Substitutions in a nanobody designed against desulfoferrodoxin

The target is desulfoferrodoxin from Sporomusaceae, with the sequence: MNFYQCEDCGNIAGLITDNGGKLTCCDKQMAKLEANVMEGSKEKHIPVAVKEDDMLKVSVGASPHKMLPEHYTYWVAVTTEDRDEFVYLKPGMVPEATFPYLGKGTVYAYCNVHGLWKSEI

The starting nanobody, numbered sequentially along the chain like the target, is: QVQLVESGGGLVRPGGSLRLSCAASGSVSSDYIMGWYRQAPGKQRELVARIITESDIEYADSVKGRFTISRDNAKNAVYLQMNSLKPEDTAVYYCNARRKSNTVGFYWGQGTQVTVSS

The predicted pose of the binder on its target:
Amino acid sequence: MNFYQCEDCGNIAGLITDNGGKLTCCDKQMAKLEANVMEGSKEKHIPVAVKEDDMLKVSVGASPHKMLPEHYTYWVAVTTEDRDEFVYLKPGMVPEATFPYLGKGTVYAYCNVHGLWKSEI
Amino acid sequence: QVQLVESGGGLVRPGGSLRLSCAASGSVSSDYIMGWYRQAPGKQRELVARIITESDIEYADSVKGRFTISRDNAKNAVYLQMNSLKPEDTAVYYCNARRKSNTVGFYWGQGTQVTVSS
Repeated sequence: MNFYQCEDCGNIAGLITDNGGKLTCCDKQMAKLEANVMEGSKEKHIPVAVKEDDMLKVSVGASPHKMLPEHYTYWVAVTTEDRDEFVYLKPGMVPEATFPYLGKGTVYAYCNVHGLWKSEI
Repeated sequence: QVQLVESGGGLVRPGGSLRLSCAASGSVSSDYIMGWYRQAPGKQRELVARIITESDIEYADSVKGRFTISRDNAKNAVYLQMNSLKPEDTAVYYCNARRKSNTVGFYWGQGTQVTVSS
């Protein structure tokens, strides 16, 4: 799944069906969020997914990410062939999420300071 | 709208010190993350230091223990104290700013040259 962010307002859009058109927000083309490229601790940002029976348990990351009001993981997503799911987190929560295990896919985590991070299932 | 102006660059011998300043114009409040990046000739621009809050500060490994970022809210300014300078620190240094929760909307200054040479 491709994610985009507005340079002015910070809105994030994910394309459900992507036909290669331009996304605009605030009269500007939205910037594509590139995963795993921003400077920051990989141990705290790359999501770690563990299959447990029919569930997928995701931690952000191998070392727990900060969950402070000004610096936290906003959301975790799992995208598969058939289903995309989002879990939204708030400051003070444990940086974890649980999903049904639906096979091969990508796990995303978004930090408001360090941007988009991903790993493969 | 944010405008950023760097100053304090120059020529310094190895082991010397410099203090860079970045004056911000417009509404730069505590809602902004401020930082310093640098670009050496033929290299990619790289993060040097980022101040998220007074207690949430990040440094590149290559400058830890030698450089200190600080912020003065009263003067609407951010600083980079550079100690124990090495020739590898030679670069154009850029101040930047962005709102918290925006990871693509960066404001940049024009840069200030730092040259560390015998």

All structures and changes in binding described here come from a computational model of the interface, and none is measured.

The first design changes D to T at position 56, in CDR2 of the starting nanobody, which serves as the template. Predicted binding is weaker. D56 forms a salt bridge with target K66 and a hydrogen bond to target H71, whereas T56 only grazes target K66 and E70. Threonine has no charge to pair with the lysine, which probably explains the loss.

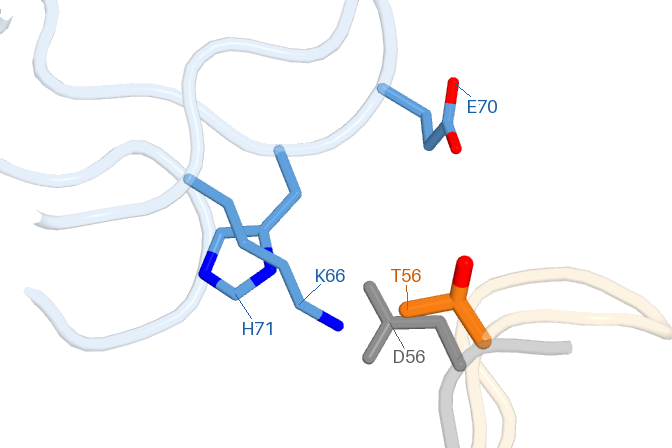
D to T at position 56 near target K66, E70 and H71, with the old side chain in gray, the new one in orange and target residues in blue. These views use one predicted model apiece and draw its polar contacts as dashes; the text counts only contacts that most of the models share.

Combining R to K at position 50 with D to T at position 56 makes the modelled interaction much weaker. In the template, binder R50 in CDR2 forms a salt bridge with target E39 and a hydrogen bond to its backbone. The variant cannot be placed reliably on the target, so its contacts are unknown. Disturbing both charged CDR2 contacts at once may be too costly.

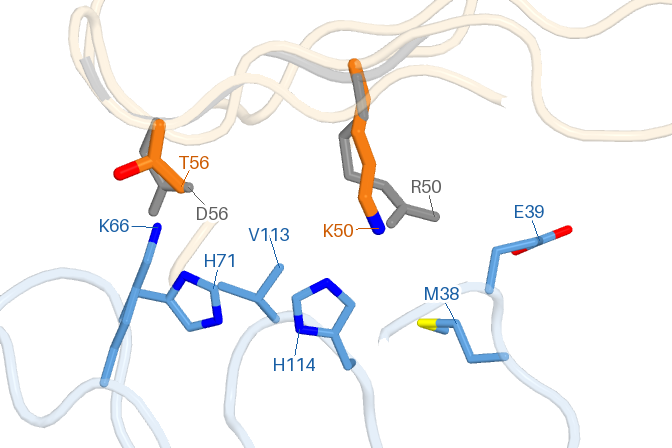
R to K at position 50 and D to T at position 56, overlaid on the template's pose, near target E39, K66 and H71.

A design with I to R at position 33, R to Y at position 50 and I to H at position 52 is expected to be a weaker binder. The original isoleucines, in CDR1 and CDR2, both lie against target V113. R33 keeps that contact and adds a hydrogen bond to the backbone of target E70, but Y50 trades target E39 for V113, and H52 makes no lasting contact. Binder D56 also loses its bonds to target K66 and H71. The blame cannot be assigned to any single substitution.

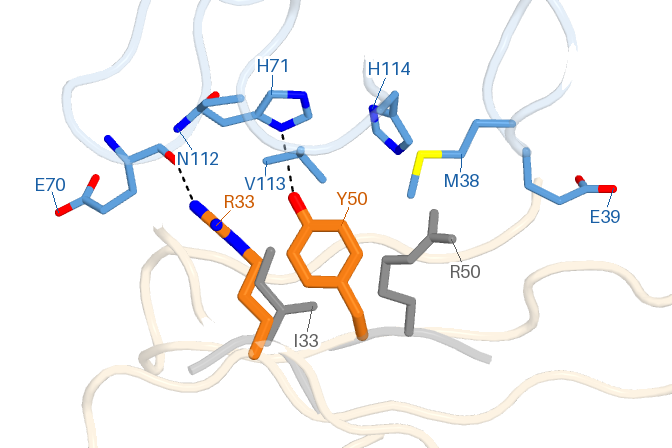
R to Y at position 50 and I to R at position 33, with target E39, E70 and V113.

With R to K at position 50 alone, predicted binding is essentially unchanged. K50 keeps the salt bridge with target E39 and rests against it, though the backbone hydrogen bond goes. Lysine thus seems an adequate replacement while binder D56 is present. The template retains arginine.

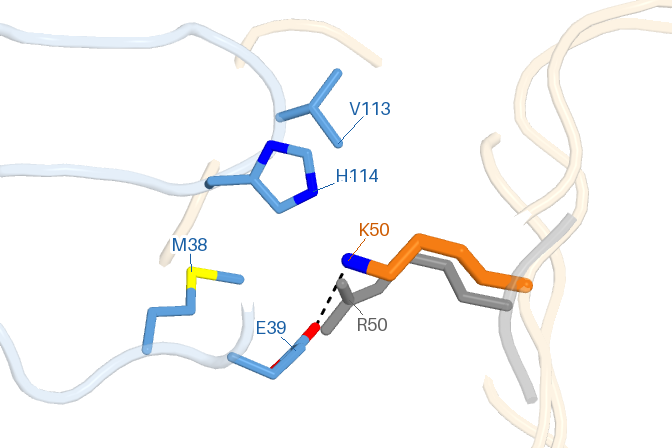
R to K at position 50, with target M38, E39, V113 and H114.

Changing I to F at position 33 and T to R at position 103 leaves predicted binding far weaker. Binder T103, in CDR3, hydrogen-bonds to target Q5 and fits against target Y110 and G115. A long, charged arginine may not fit there, and phenylalanine may crowd target V113, but the model finds no dependable arrangement in which to check either idea.

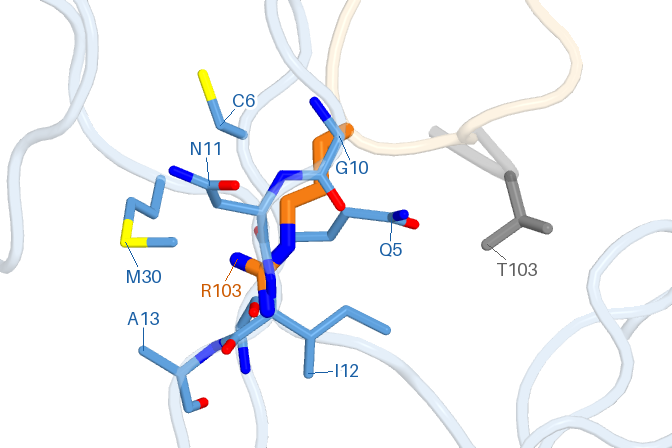
T to R at position 103, overlaid on the template's pose, near target Y4, Q5 and C6.

The modelled interaction gets stronger with Y to W at position 32, in CDR1. Neither aromatic residue makes a steady contact with the target, and the only gain is a hydrogen bond from binder T103 to target Y110. The larger ring might support the binding loops from within, though the contacts do not establish this. The design becomes the template.

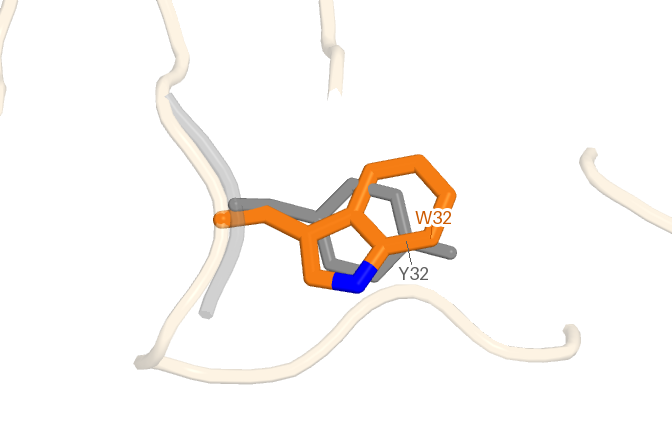
Y to W at position 32, with no target residue close enough to be drawn.

For R to S at position 99, in CDR3, predicted binding is weaker. R99 only brushes target D8, and S99 has no persistent contact. Further along the loop, binder S101 loses its backbone hydrogen bond with target N112, and binder T103 leaves target M38. The arginine may help hold the loop in place, or offer a useful positive charge near the aspartate.

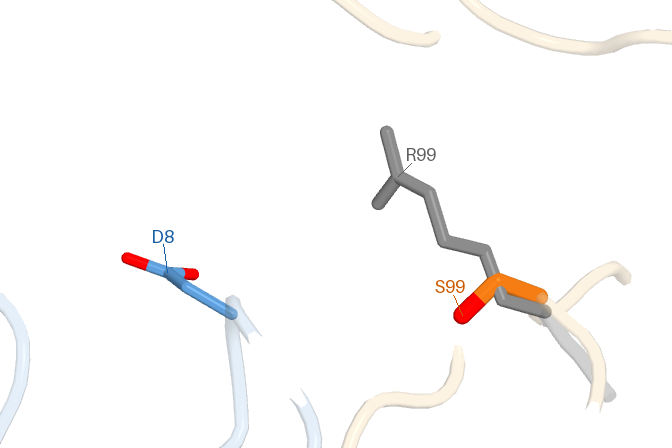
R to S at position 99, beside target D8.

Pairing I to Q at position 33 with N to G at position 102 gives a design expected to be a much weaker binder. The polar Q33 hardly reaches target V113. N102 hydrogen-bonds to the backbone of target C6 and E7 and lies against target G10, while G102, lacking a side chain, makes only faint contacts. Binder R99 gains a salt bridge with target D8, but the one between binder R50 and target E39 disappears, as does the hydrogen bond from the binder S101 backbone to target Q5. Either substitution could be responsible.

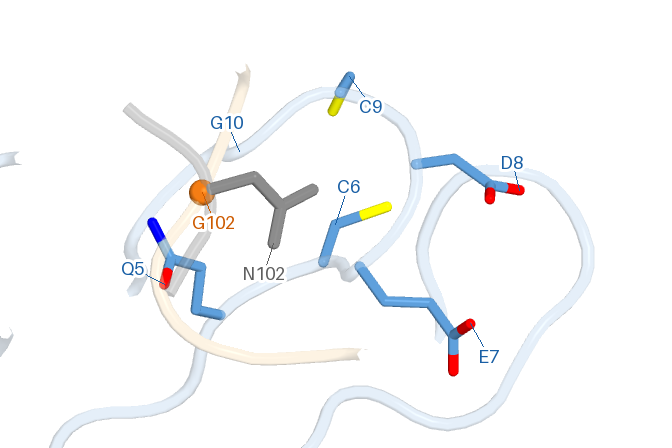
N to G at position 102, with target C6, E7 and G10.

With I to V at position 52, T to V at position 103 and F to Q at position 106, the modelled interaction gets stronger. V52 still sits against target V113. V103 gives up threonine's side-chain hydrogen bonds to target Q5 and Y110, but keeps the backbone bond to Q5 and the contact with target M38. Q106 largely withdraws from M38, while binder S101 exchanges a hydrogen bond to target Y74 for one to Y110 and settles against N112. The hydroxyl at position 103 appears dispensable, though the source of the gain is unresolved. All three substitutions enter the template.

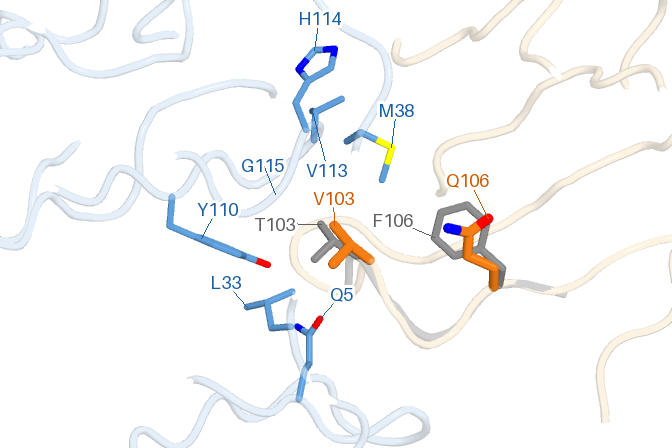
T to V at position 103 and F to Q at position 106, with target Q5, M38 and Y110.

Predicted binding is much weaker after I to F at position 33 and G to N at position 105. F33 still contacts target V113, and N105 adds a hydrogen bond to the backbone of target E7, which glycine scarcely touches. However, binder R50 loses its hydrogen bond to the target E39 backbone, binder K100 leaves target E70, and binder S101 loses its bond to target Y110. The added bulk at either position may displace these contacts.

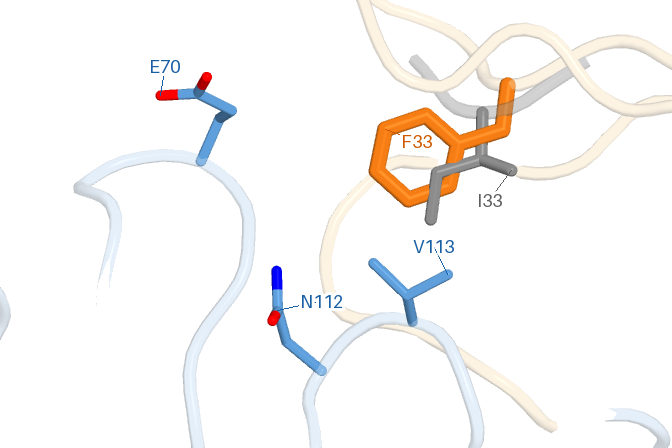
I to F at position 33, with target E70, N112 and V113.

Replacing R with Y at position 98, in CDR3, leaves the modelled interaction about the same. Both side chains hydrogen-bond to the backbone of target V113, suggesting that this position needs a donor with enough reach more than a charge. Binder V103 gains contact with target G115, while binder R50 loses its salt bridge with target E39. The template stays as it is.

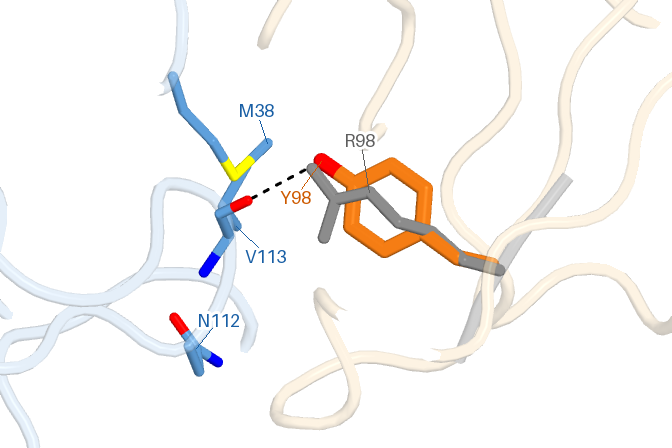
R to Y at position 98, with target M38, N112 and V113.

The design carrying T to N at position 53 and N to S at position 102 is expected to be a weaker binder. T53, in CDR2, rests against target E70, which N53 hardly touches. S102 still hydrogen-bonds to the target backbone, at C6 and E7, but no longer lies against target G10. Binder K100 also leaves target E70, and binder S101 loses contacts with target Y74 and Y110. Keeping hydrogen bonds at position 102 is apparently not enough to preserve the surrounding fit.

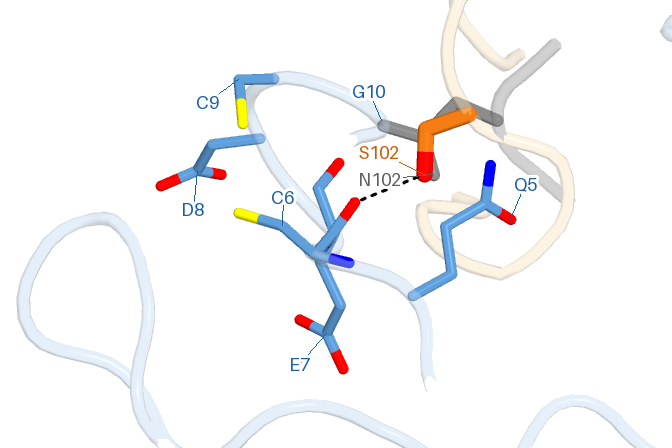
N to S at position 102, with target C6, E7 and G10.

When R to Y at position 98 is joined by K to S at position 100, predicted binding is stronger. Y98 again bonds to the backbone of target V113. K100 lies against target E70, whereas the short S100 hydrogen-bonds to target N112. Since the tyrosine alone makes little difference on the same template, the serine probably supplies the gain, at least in its company. A compact polar side chain may be easier to hold in place than a flexible lysine. Both substitutions are carried forward.

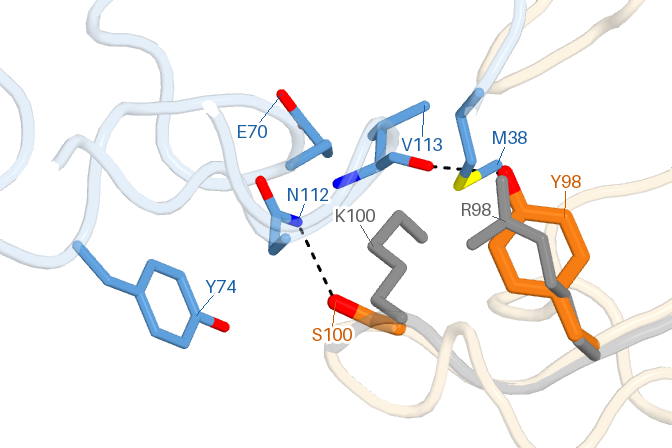
R to Y at position 98 and K to S at position 100, with target E70, N112 and V113.

V to M at position 104, in CDR3, brings no appreciable change in predicted binding. V104 packs against target Q5, E7 and A31. M104 exchanges E7 for target L33 and adds a hydrogen bond from its own backbone to Q5. There seems to be room for a longer nonpolar side chain but little reward, and valine stays.

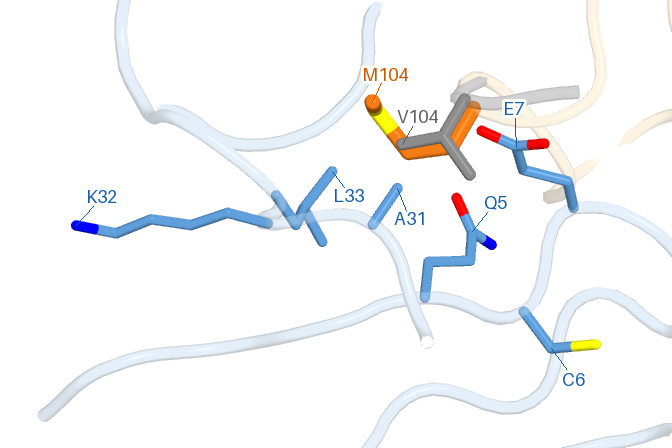
V to M at position 104, with target Q5, E7, A31 and L33.

The modelled interaction gets far weaker with R to S at position 50 and S to P at position 101. In this template, R50 hydrogen-bonds to target H114 and the backbone of target E39, and S50 holds neither. P101 stays against target Y74 and N112, and its backbone bonds to target Q5 and Y110, but the backbone pairing with N112 is gone. That fits proline's lack of an amide hydrogen, although the cost cannot be divided between the substitutions.

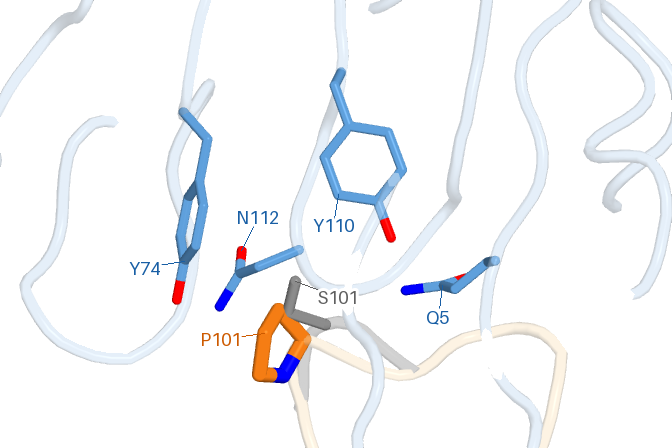
S to P at position 101, with target Q5, Y74, Y110 and N112.

Changing V to I at position 52, S to K at position 100 and V to P at position 103 makes predicted binding weaker. I52 keeps contact with target V113. K100 forms a salt bridge with target E70 in place of the hydrogen bond to target N112. P103 stays against target M38 but loses the backbone bond to target Q5, and binder S101 loses its bond to target Y110. The salt bridge evidently does not offset the combined losses.

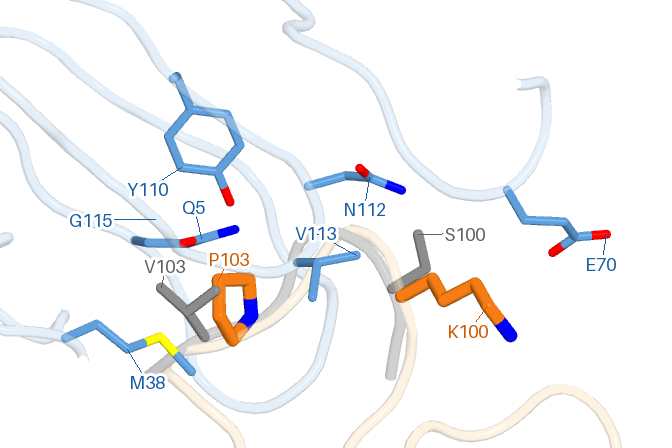
V to P at position 103 and S to K at position 100, with target Q5, M38, E70 and N112.

With R to L at position 50 and V to L at position 104, the design is expected to bind about as well as the template, which is kept. L50 loses the hydrogen bonds to target E39 and H114 and only skims target V113 and H114. L104 behaves like methionine, reaching target L33 and bonding to target Q5 through its backbone. Either the arginine matters less than its contacts suggest, or gains in CDR3 make up for it.

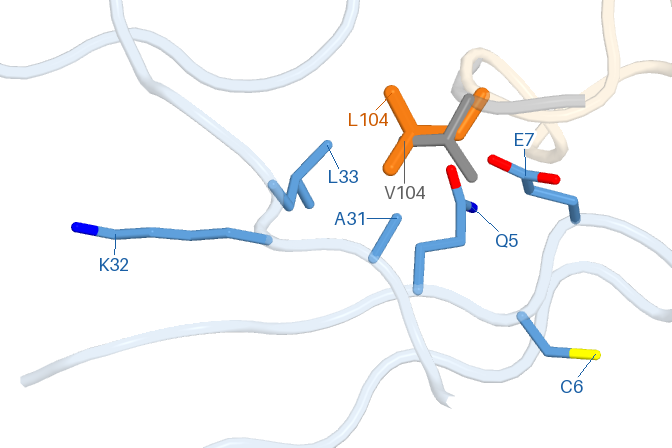
V to L at position 104, with target Q5, A31 and L33.

A design with E to I at position 58 and V to K at position 104 is expected to be a far weaker binder. E58, in CDR2, lies against target H114 and hydrogen-bonds to it, a bond isoleucine cannot make. Lysine would also bring a charge near the nonpolar target A31 and L33. Both explanations are tentative, because the variant yields no trustworthy model of the complex.

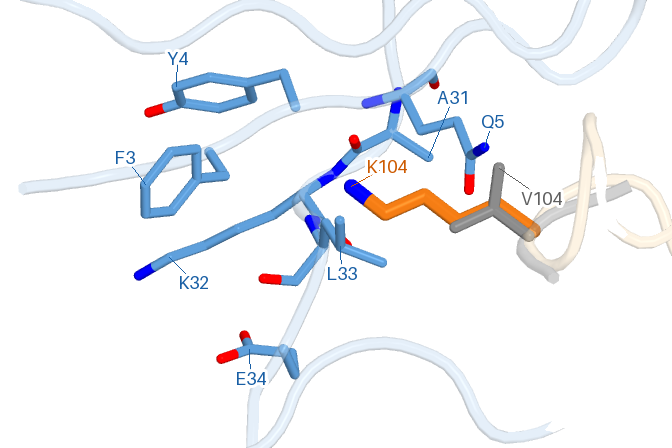
V to K at position 104, overlaid on the template's pose, near target Q5, A31, K32 and L33.

The best design overall carries W32, V52, Y98, S100, V103 and Q106. Its interface is modelled with confidence, and its predicted binding is far stronger than that of the starting nanobody. Its sequence is: QVQLVESGGGLVRPGGSLRLSCAASGSVSSDWIMGWYRQAPGKQRELVARIVTESDIEYADSVKGRFTISRDNAKNAVYLQMNSLKPEDTAVYYCNAYRSSNVVGQYWGQGTQVTVSS

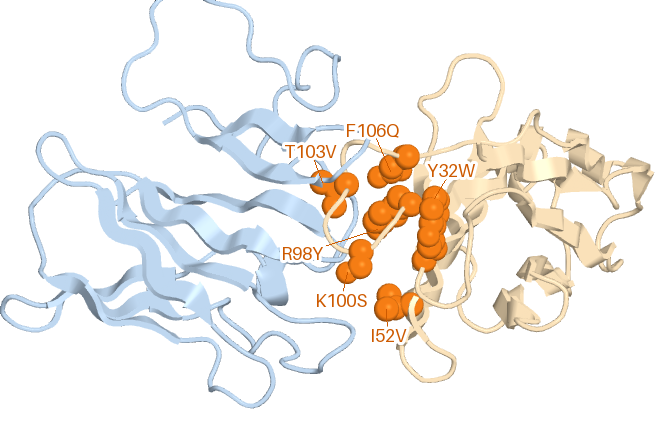
The whole final complex, with the target in pale blue, the binder in pale orange and side chains that differ from the start as orange spheres.

Against this target, the predictions favor a CDR3 that hydrogen-bonds closely along target Q5, E7, Y110 and N112. In the binder, that means small polar residues at positions 100 and 101, asparagine at 102, valine at 103 and a nonpolar side chain at 104, preceded by a long hydrogen-bond donor at 98 and arginine at 99. They also favor aliphatic residues at binder positions 33 and 52 against target V113, threonine at 53 against target E70, and acidic residues at 56 and 58 facing target K66, H71 and H114. Binder position 50 accepts arginine or lysine, and leucine in one combination. Tryptophan at 32 helps without steady contact.

The predictions disfavor threonine at binder position 56 and serine at 99, each tested alone. From combined substitutions, they argue less directly against replacing binder I33, shortening N102, removing the acid at 58, putting proline at 101 or 103, and placing long, charged side chains at 103 or 104.